Side-chain swaps in a minibinder against a Sel1 repeat protein

A tryptophan lies among the leucines and isoleucine of a hydrophobic patch on the target, a Sel1 repeat-containing protein from Gammaproteobacteria. On one side of the patch is a cluster of aspartates, and on the other are an arginine, two cysteines and a charged loop. The binder is a 63-residue minibinder that lays the first of its two helices across all three regions.

Target sequence: MLLNLSRKKSASISLQAAMTLTEWSERTIRRRVADGSLQCVSDNTASNKTLIYLKSIEADLCIPLSADDIELLKAADAGDAPAQTDLALLFLIHGKAKSAAYWLELAAKQNFPDAMHWLGRCYLCGEGFVKDETLALMWIAKAASLGHPVAQAQVEALSRQ

Starting binder sequence: MTKDEREKRHLVINVRFVYKLNKLDRRRARARGAGSPEADDISAAIEQLQREFAAVLKEQAKE

Here is the predicted structure of the unmutated complex.
Amino acid sequence: MLLNLSRKKSASISLQAAMTLTEWSERTIRRRVADGSLQCVSDNTASNKTLIYLKSIEADLCIPLSADDIELLKAADAGDAPAQTDLALLFLIHGKAKSAAYWLELAAKQNFPDAMHWLGRCYLCGEGFVKDETLALMWIAKAASLGHPVAQAQVEALSRQ
Amino acid sequence: MTKDEREKRHLVINVRFVYKLNKLDRRRARARGAGSPEADDISAAIEQLQREFAAVLKEQAKE
């Protein structure tokens, strides 16, 4: 009866999510799974994807995670674009621009206008990103075409000049 | 401070406000789903944070 109780309480995440949380390469994560220093889900009945127990990387997290942040992470890893966007903001707060970009791009690929606008701002400012005004304006225009009100105002201001 | 440094500071500040607001909004949704009266307290916190953010945005526009 004690079997699986600790596993039911431990969140599991994709290999890619673990990469953003540790700043480790895919090669490093796979090596640590193979040598037993990271724990992965052994029950892979419906998927060939590697799932990493969050608890096994707890000491190596590059950002702090509250209980609410763990729920956010689970939703983002499941593909929820608003959650991916919010998780990216948490990475930006802690100066982890590369990790933030991963999640913003996933949300932007789902046509989520807020993520597109944040990407535009990041490329415009160059905060941990290579500054790129052309790419920034492309993302802002995409967000505007999907109804983002601030992006629409920015595009309208440019067209009147 | 340079224009680029000012815009980076504005971005970081705005990210912090939006993250906090979205976190409160999620907590409010959970409280409403549970029928908890905590949702009213969270609504008040959201309104206060929105006023603070609006004031910050107004000051950013002057810079």

Every structure and outcome here is a computed prediction, and none has been tested at the bench. Each step makes one or more swaps in the parent, meaning the best design so far, and is compared with it. Residues numbered up to 63 belong to the binder, and all the target residues mentioned have higher numbers.

Step 1 is V15Y. In the middle of helix 1, the binder's V15 sits against target L89, L92, I93 and W118. The variant is predicted to bind worse, and the parent stays. The tyrosine keeps three of those partners and forms a hydrogen bond to the backbone of L92, but it loses L89. The large ring probably fits this patch less snugly than a compact aliphatic side chain does.

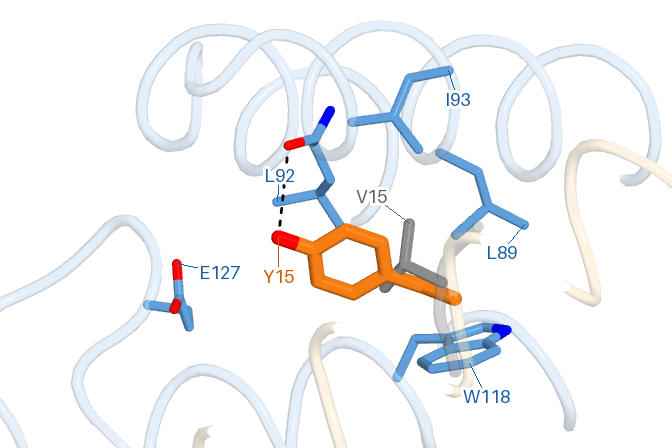
V15Y, with the old side chain in gray, the new one in orange, and target residues L89, L92, I93, W118 and E127 in blue. Here and below, any dashes link polar atoms that lie close in one sampled model; the discussion ignores those that don't recur across predictions.

Step 2 is R26P, further along helix 1, where the arginine forms salt bridges with target D68 and D86 and leans on L72. Computed binding goes down sharply, and R26 is kept. The variant has no reliable placement on the target, so its contacts cannot be read. Proline removes the positive charge facing the aspartates and also lacks the backbone NH that a helix needs, and either could contribute.

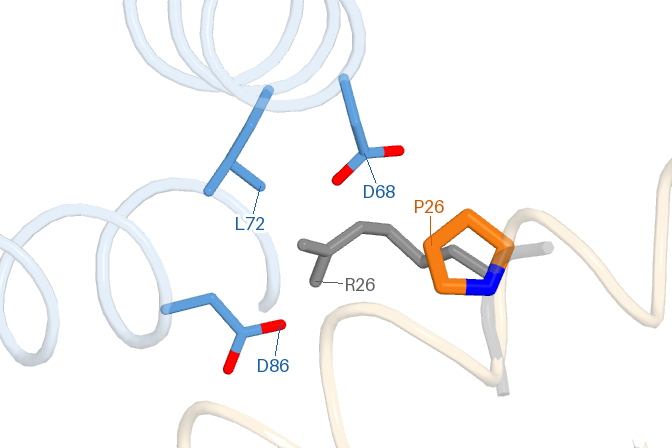
R26P, with the variant overlaid on the parent's pose beside target D68, L72 and D86.

Step 3, K8Y, replaces a lysine early in helix 1 that rests against target C125. The modelled interaction is about as strong as before, so the swap is set aside. The tyrosine touches C125 and also reaches E127, but the added contact at this edge of the site seems to be worth little.

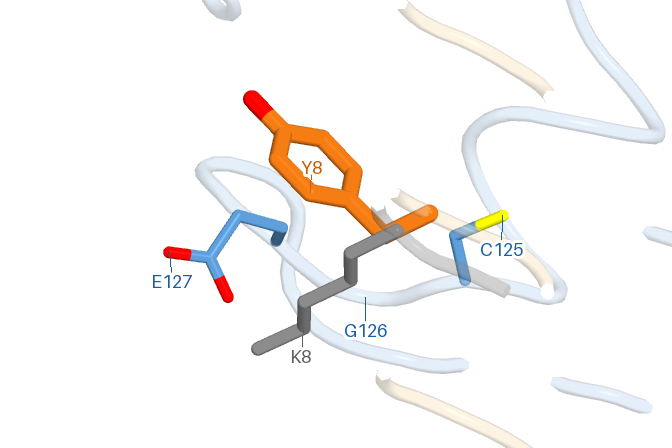
K8Y next to target C125, G126 and E127.

Step 4 is V12A, at a helix 1 valine that only grazes target E127. This variant outperforms the parent in silico by a wide margin and takes its place. The alanine makes no lasting contact with the target, so the contacts do not explain the gain. Alanine favors a helix more than the beta-branched valine does, and a smaller side chain might let the helix settle more comfortably, but both ideas are conjecture.

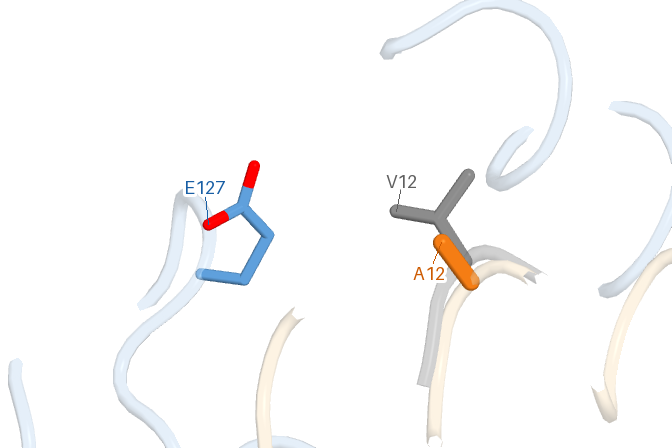
V12A and target E127.

Step 5 makes the swap N14D in the V12A parent. The binder's N14, on helix 1, lies against target W118. Computed binding goes up, and the parent is now V12A/N14D. The aspartate stays on W118 and adds a salt bridge to target R121, while the binder's E7 also pairs with R121 and comes into contact with C125. Asparagine and aspartate are nearly the same shape, so the likely benefit is the negative charge placed beside the arginine.

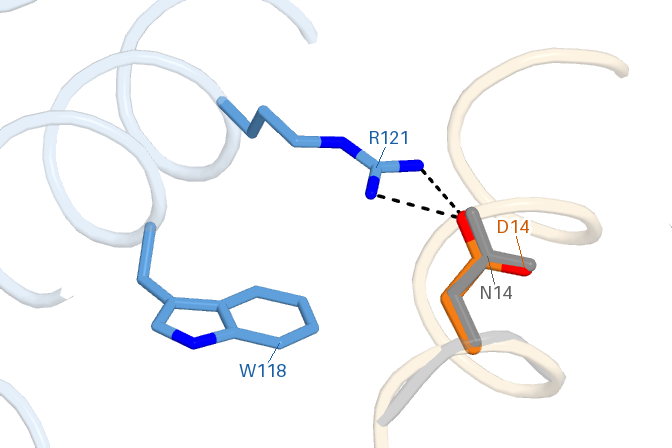
N14D with target W118 and R121.

Step 6 is A45E, on helix 2, where the alanine has no regular contact with the target. Predicted binding is essentially unchanged, and the parent stays. The glutamate does not engage the target either, which is probably why its charge makes so little difference.

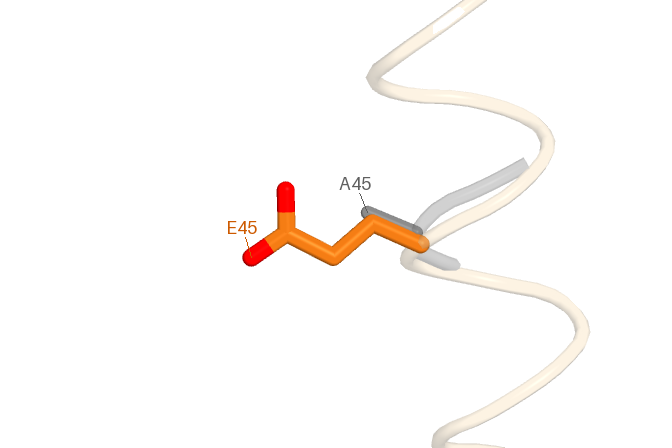
A45E, with no target residue near enough to be drawn.

Step 7 combines two helix 1 swaps, Y19V/K23T. The binder's Y19 hydrogen-bonds to target D69 and lies across L89, L90 and I93. In this parent, K23 hydrogen-bonds to target S66, touches D68 and forms a salt bridge with D69. The pair is expected to hurt binding and is dropped. V19 still reaches the three hydrophobic residues but not D69, T23 has no stable partner, and the binder's R26 loses its salt bridge to D68. A looser hold on the aspartate cluster is a plausible cause, though the cost cannot be divided between the swaps.

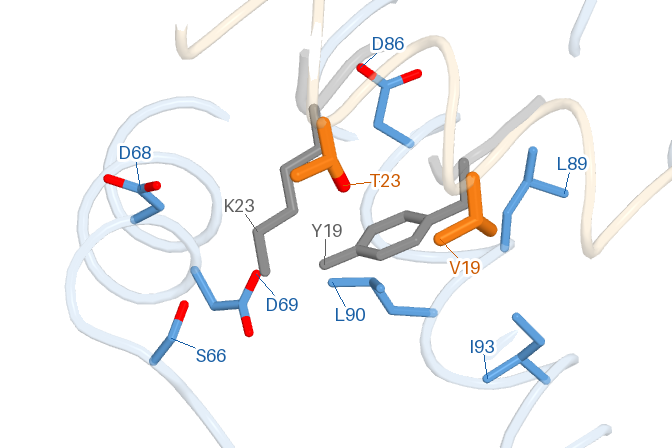
Y19V/K23T among target S66, D68, D69, D86, L89, L90 and I93.

Step 8 is D4E/E7D, which lengthens one acid and shortens another near the start of helix 1. D4 forms a salt bridge with target K131, while E7 forms one with R121 and touches C125. Computed binding holds level, and neither swap is kept. E4 still pairs with K131, whereas D7 loses R121 and just brushes C125. The bridge from position 7 may be dispensable because the binder's D14 also pairs with R121, although the two swaps could be offsetting each other.

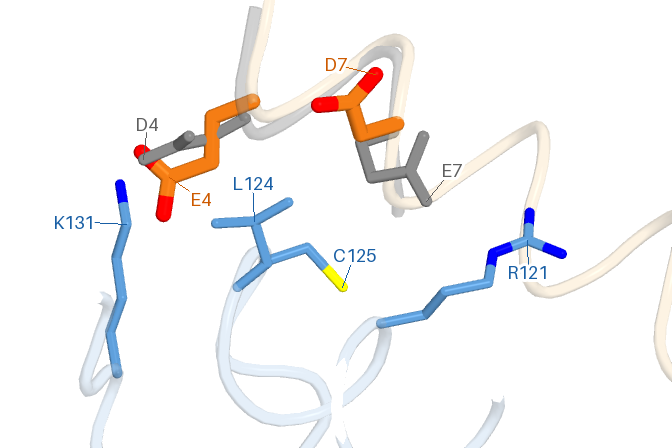
D4E/E7D with target R121, L124, C125 and K131.

Step 9, E59Q, removes a charge from the far end of helix 2, where the glutamate has no consistent partner on the target. The variant performs like the parent in silico and is not carried forward. The glutamine also stays out of the interface, as fits a position with little part in recognition.

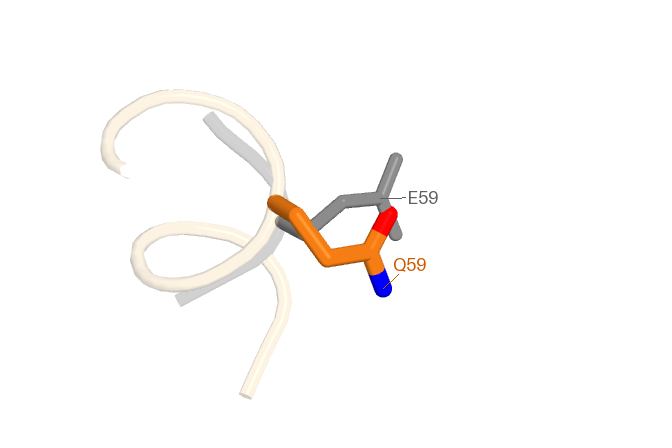
E59Q, too far from the target for any of its residues to appear.

Step 10 is D4R, a charge reversal at the binder aspartate that pairs with target K131. It is expected neither to help nor to hurt, and D4 remains. The arginine rests against K131, putting two positive charges close together. That this is tolerated suggests the original salt bridge contributes little, perhaps because water screens charges at the rim of the interface.

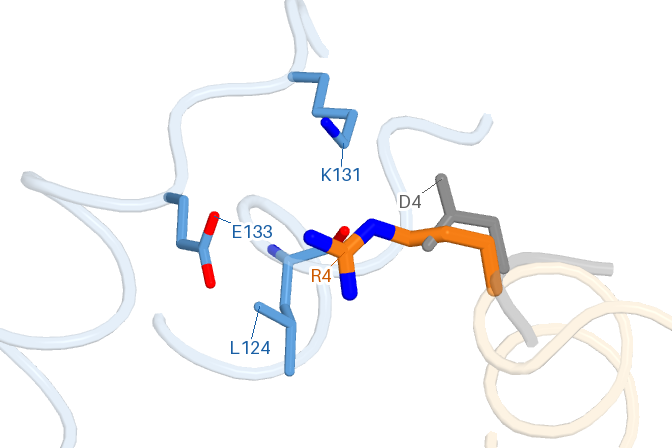
D4R near target L124, K131 and E133.

Step 11 is V15L/K23L. V15 occupies the patch formed by target L89, L92, I93 and W118, and K23 contacts S66, D68 and D69. The variant is predicted to bind about as well as the parent, which stays. L15 loses I93 but keeps the rest, and L23 touches only D68. Elsewhere on the binder, R27 gains a salt bridge to D68, L11 shifts from C122 to C125, and E7 lets go of R121 and C125. Both leucines may simply be tolerated, or a gain from one may hide a loss from the other.

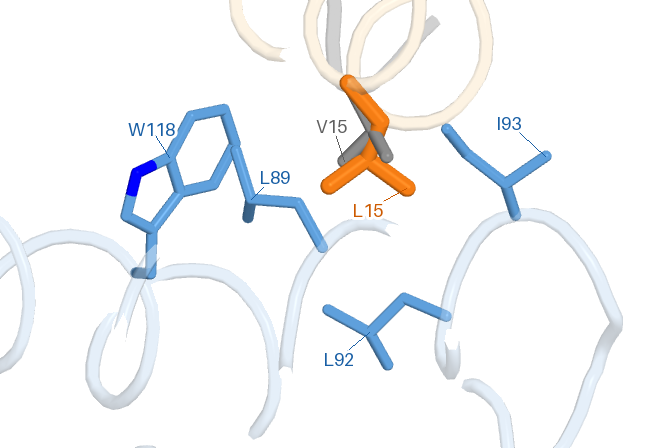
V15L against target L89, L92, I93 and W118.

Step 12, K8L, returns to the binder lysine that lies on target C125. The modelled interaction shows no real change, and the lysine is retained. The leucine contacts the loop residues G126 and E127 instead. With lysine, tyrosine and leucine all faring alike, position 8 appears to be undemanding.

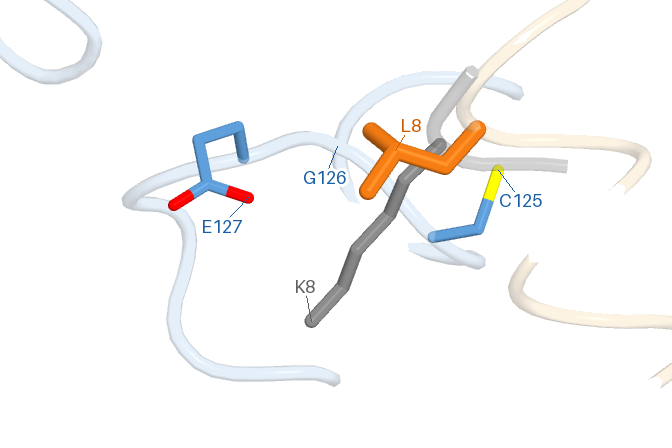
K8L beside target C125, G126 and E127.

Step 13 is K23M/A45E. K23 has its hydrogen bond to target S66, its contact with D68 and its salt bridge to D69, while A45 sits away from the interface on helix 2. The modelled interaction gets stronger, and the parent becomes V12A/N14D/K23M/A45E. The methionine gives up the polar bonds and lies against D68 and L72. The binder's R27 takes over a salt bridge to D68 from R26, which gains contact with target A83.

E45 remains clear of the target and was neutral alone in step 6, so K23M probably accounts for the improvement. Its long, flexible, nonpolar side chain reaches L72, which neither threonine nor leucine did at this position, and that may be its advantage.

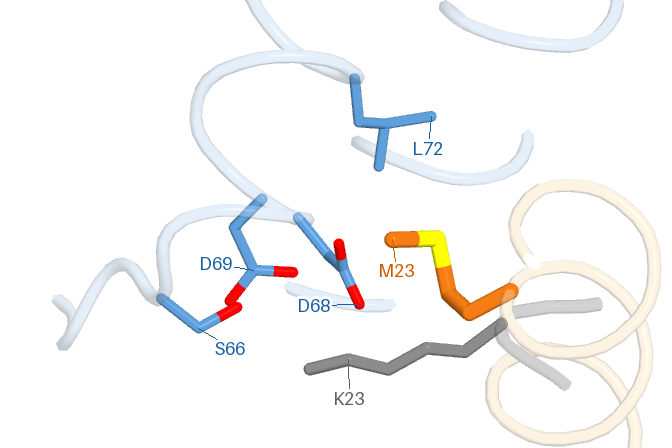
K23M with target S66, D68, D69 and L72.

Step 14 is Y19A/R26H. Y19 links target D69 with the hydrophobic L89, L90 and I93. R26 now lies along target L72 and A83, hydrogen-bonds to the backbone of P82 and forms a salt bridge with D86. The variant is predicted to bind far worse and is discarded. A19 touches only L89, H26 makes just a hydrogen bond to D86, and the binder's M23 comes away from L72. Shrinking two well-connected side chains likely undoes much of this half of the interface, but their separate shares are unknown.

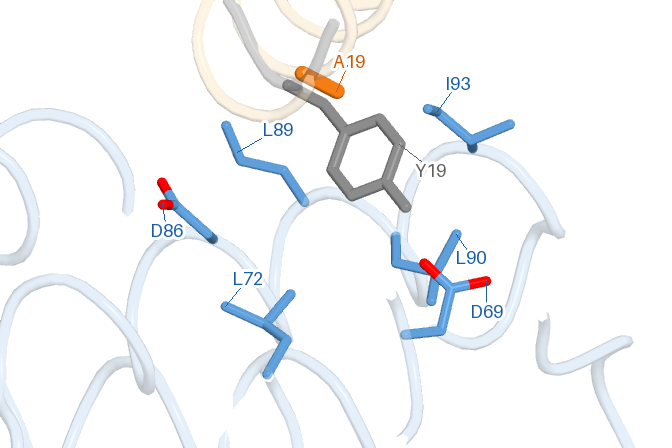
Y19A with target D69, L72, D86, L89, L90 and I93.

Step 15 is L11I/Y19R. On helix 1, L11 nestles against target W118, R121 and C122, and Y19 has the same partners as before: D69, L89, L90 and I93. The pair underperforms in silico, so the parent stands. R19 keeps the hydrophobic contacts, forms salt bridges with D69 and D86 and hydrogen-bonds to the D86 backbone. The binder's R26 also regains D68, and its D4 reaches C125. However, I11 touches only R121, D14 no longer lies snugly against W118 and R121, and V15 loses L92.

The new salt bridges apparently fail to make up for what is lost. The beta-branched isoleucine may fit poorly beside W118, or the arginine may be an imperfect substitute for an aromatic ring, and this step cannot tell the two apart.

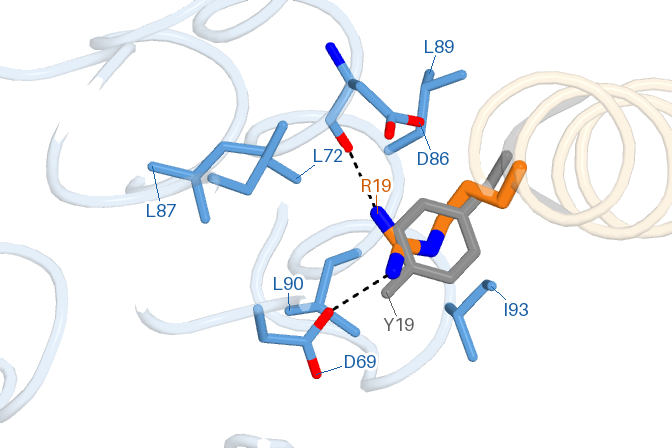
Y19R among target D69, L72, D86, L87, L89, L90 and I93.

Step 16 is Y19M alone, replacing the ring that covers target L89, L90 and I93 and the hydroxyl that bonds to D69. Computed binding drops steeply, and the tyrosine stays. Methionine reaches the same hydrophobic residues but makes no bond to D69. In addition, the binder's M23 loses D68 and L72, and R26 loses A83. Hydrophobic contact alone seems insufficient here, and the rigid ring with its polar tip may also hold the neighboring turns of the helix in place. That reading fits the valine, alanine and arginine variants, though each of those carried a second swap.

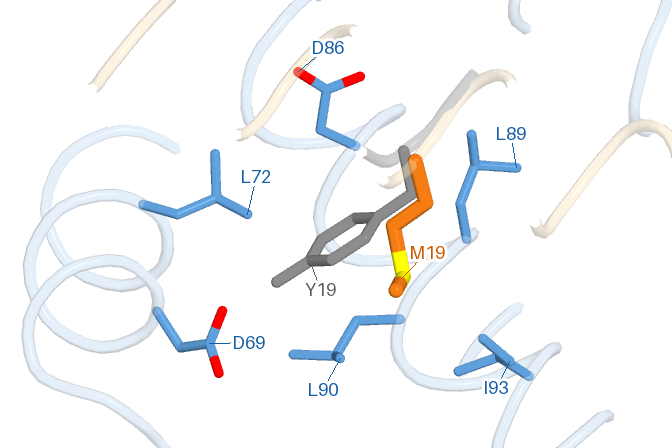
Y19M facing target D69, L72, D86, L89, L90 and I93.

Step 17 is R16S, at a helix 1 arginine that leans on target I93. Predicted binding stays about where it was, and the swap is not adopted. The serine makes only glancing contact with I93, which suggests that the arginine's contact there adds little.

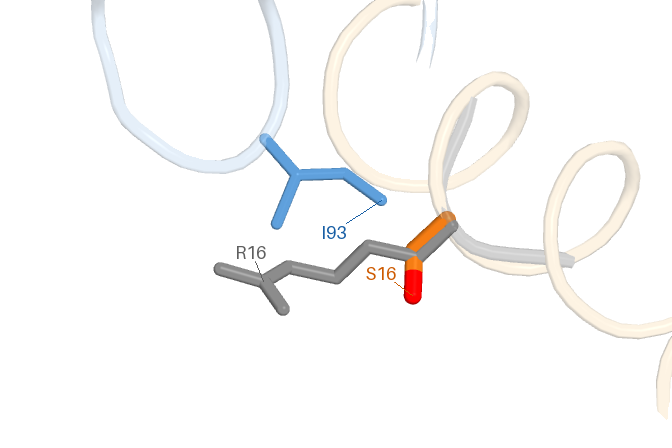
R16S and target I93.

The best design of the series is the parent from step 13, V12A/N14D/K23M/A45E. It is predicted to bind far better than the starting design, and its interface is modelled with confidence.

Final binder sequence: MTKDEREKRHLAIDVRFVYKLNMLDRRRARARGAGSPEADDISAEIEQLQREFAAVLKEQAKE

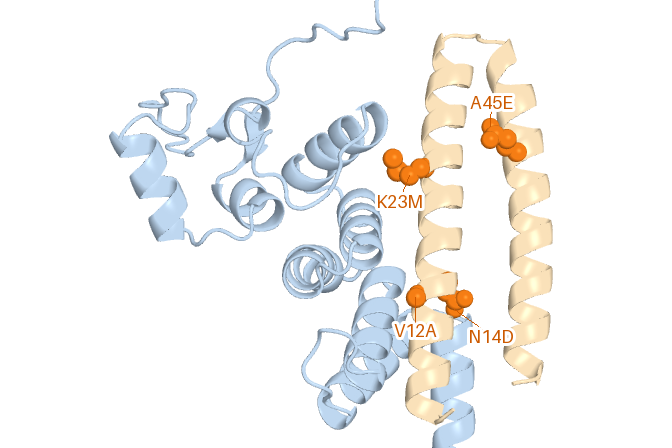
The whole final complex, with the target in pale blue, the binder in pale orange and the side chains that differ from the start as orange spheres.

Against this target, the predictions favor a helix with a hydrophobic center and charges that complement the surface on either side. Binder L11, V15 and V18 supply aliphatic side chains around target W118 and L89, although V18 was never varied and L11 only in a pair. Position 19 favors tyrosine, which covers L89, L90 and I93 while bonding to D69, and every variant without it is predicted to bind worse. Alanine is strongly preferred to valine at position 12, and aspartate to asparagine at position 14, opposite target R121.

At the aspartate cluster, the favored arrangement has methionine at binder position 23 reaching target L72, and arginine at 26 paired with D86. The binder's N22 also bonds to D86, and R27 and R30 pair with D68, though no swap tests those three. Positions 4, 7, 8 and 16 at the rim, and 45 and 59 on helix 2, accept the swaps tried with little computed effect. The predictions argue against a bulky tyrosine at 15, a proline at 26 and the replacements tried for Y19, and against assuming that extra salt bridges will compensate for a looser fit in the hydrophobic center.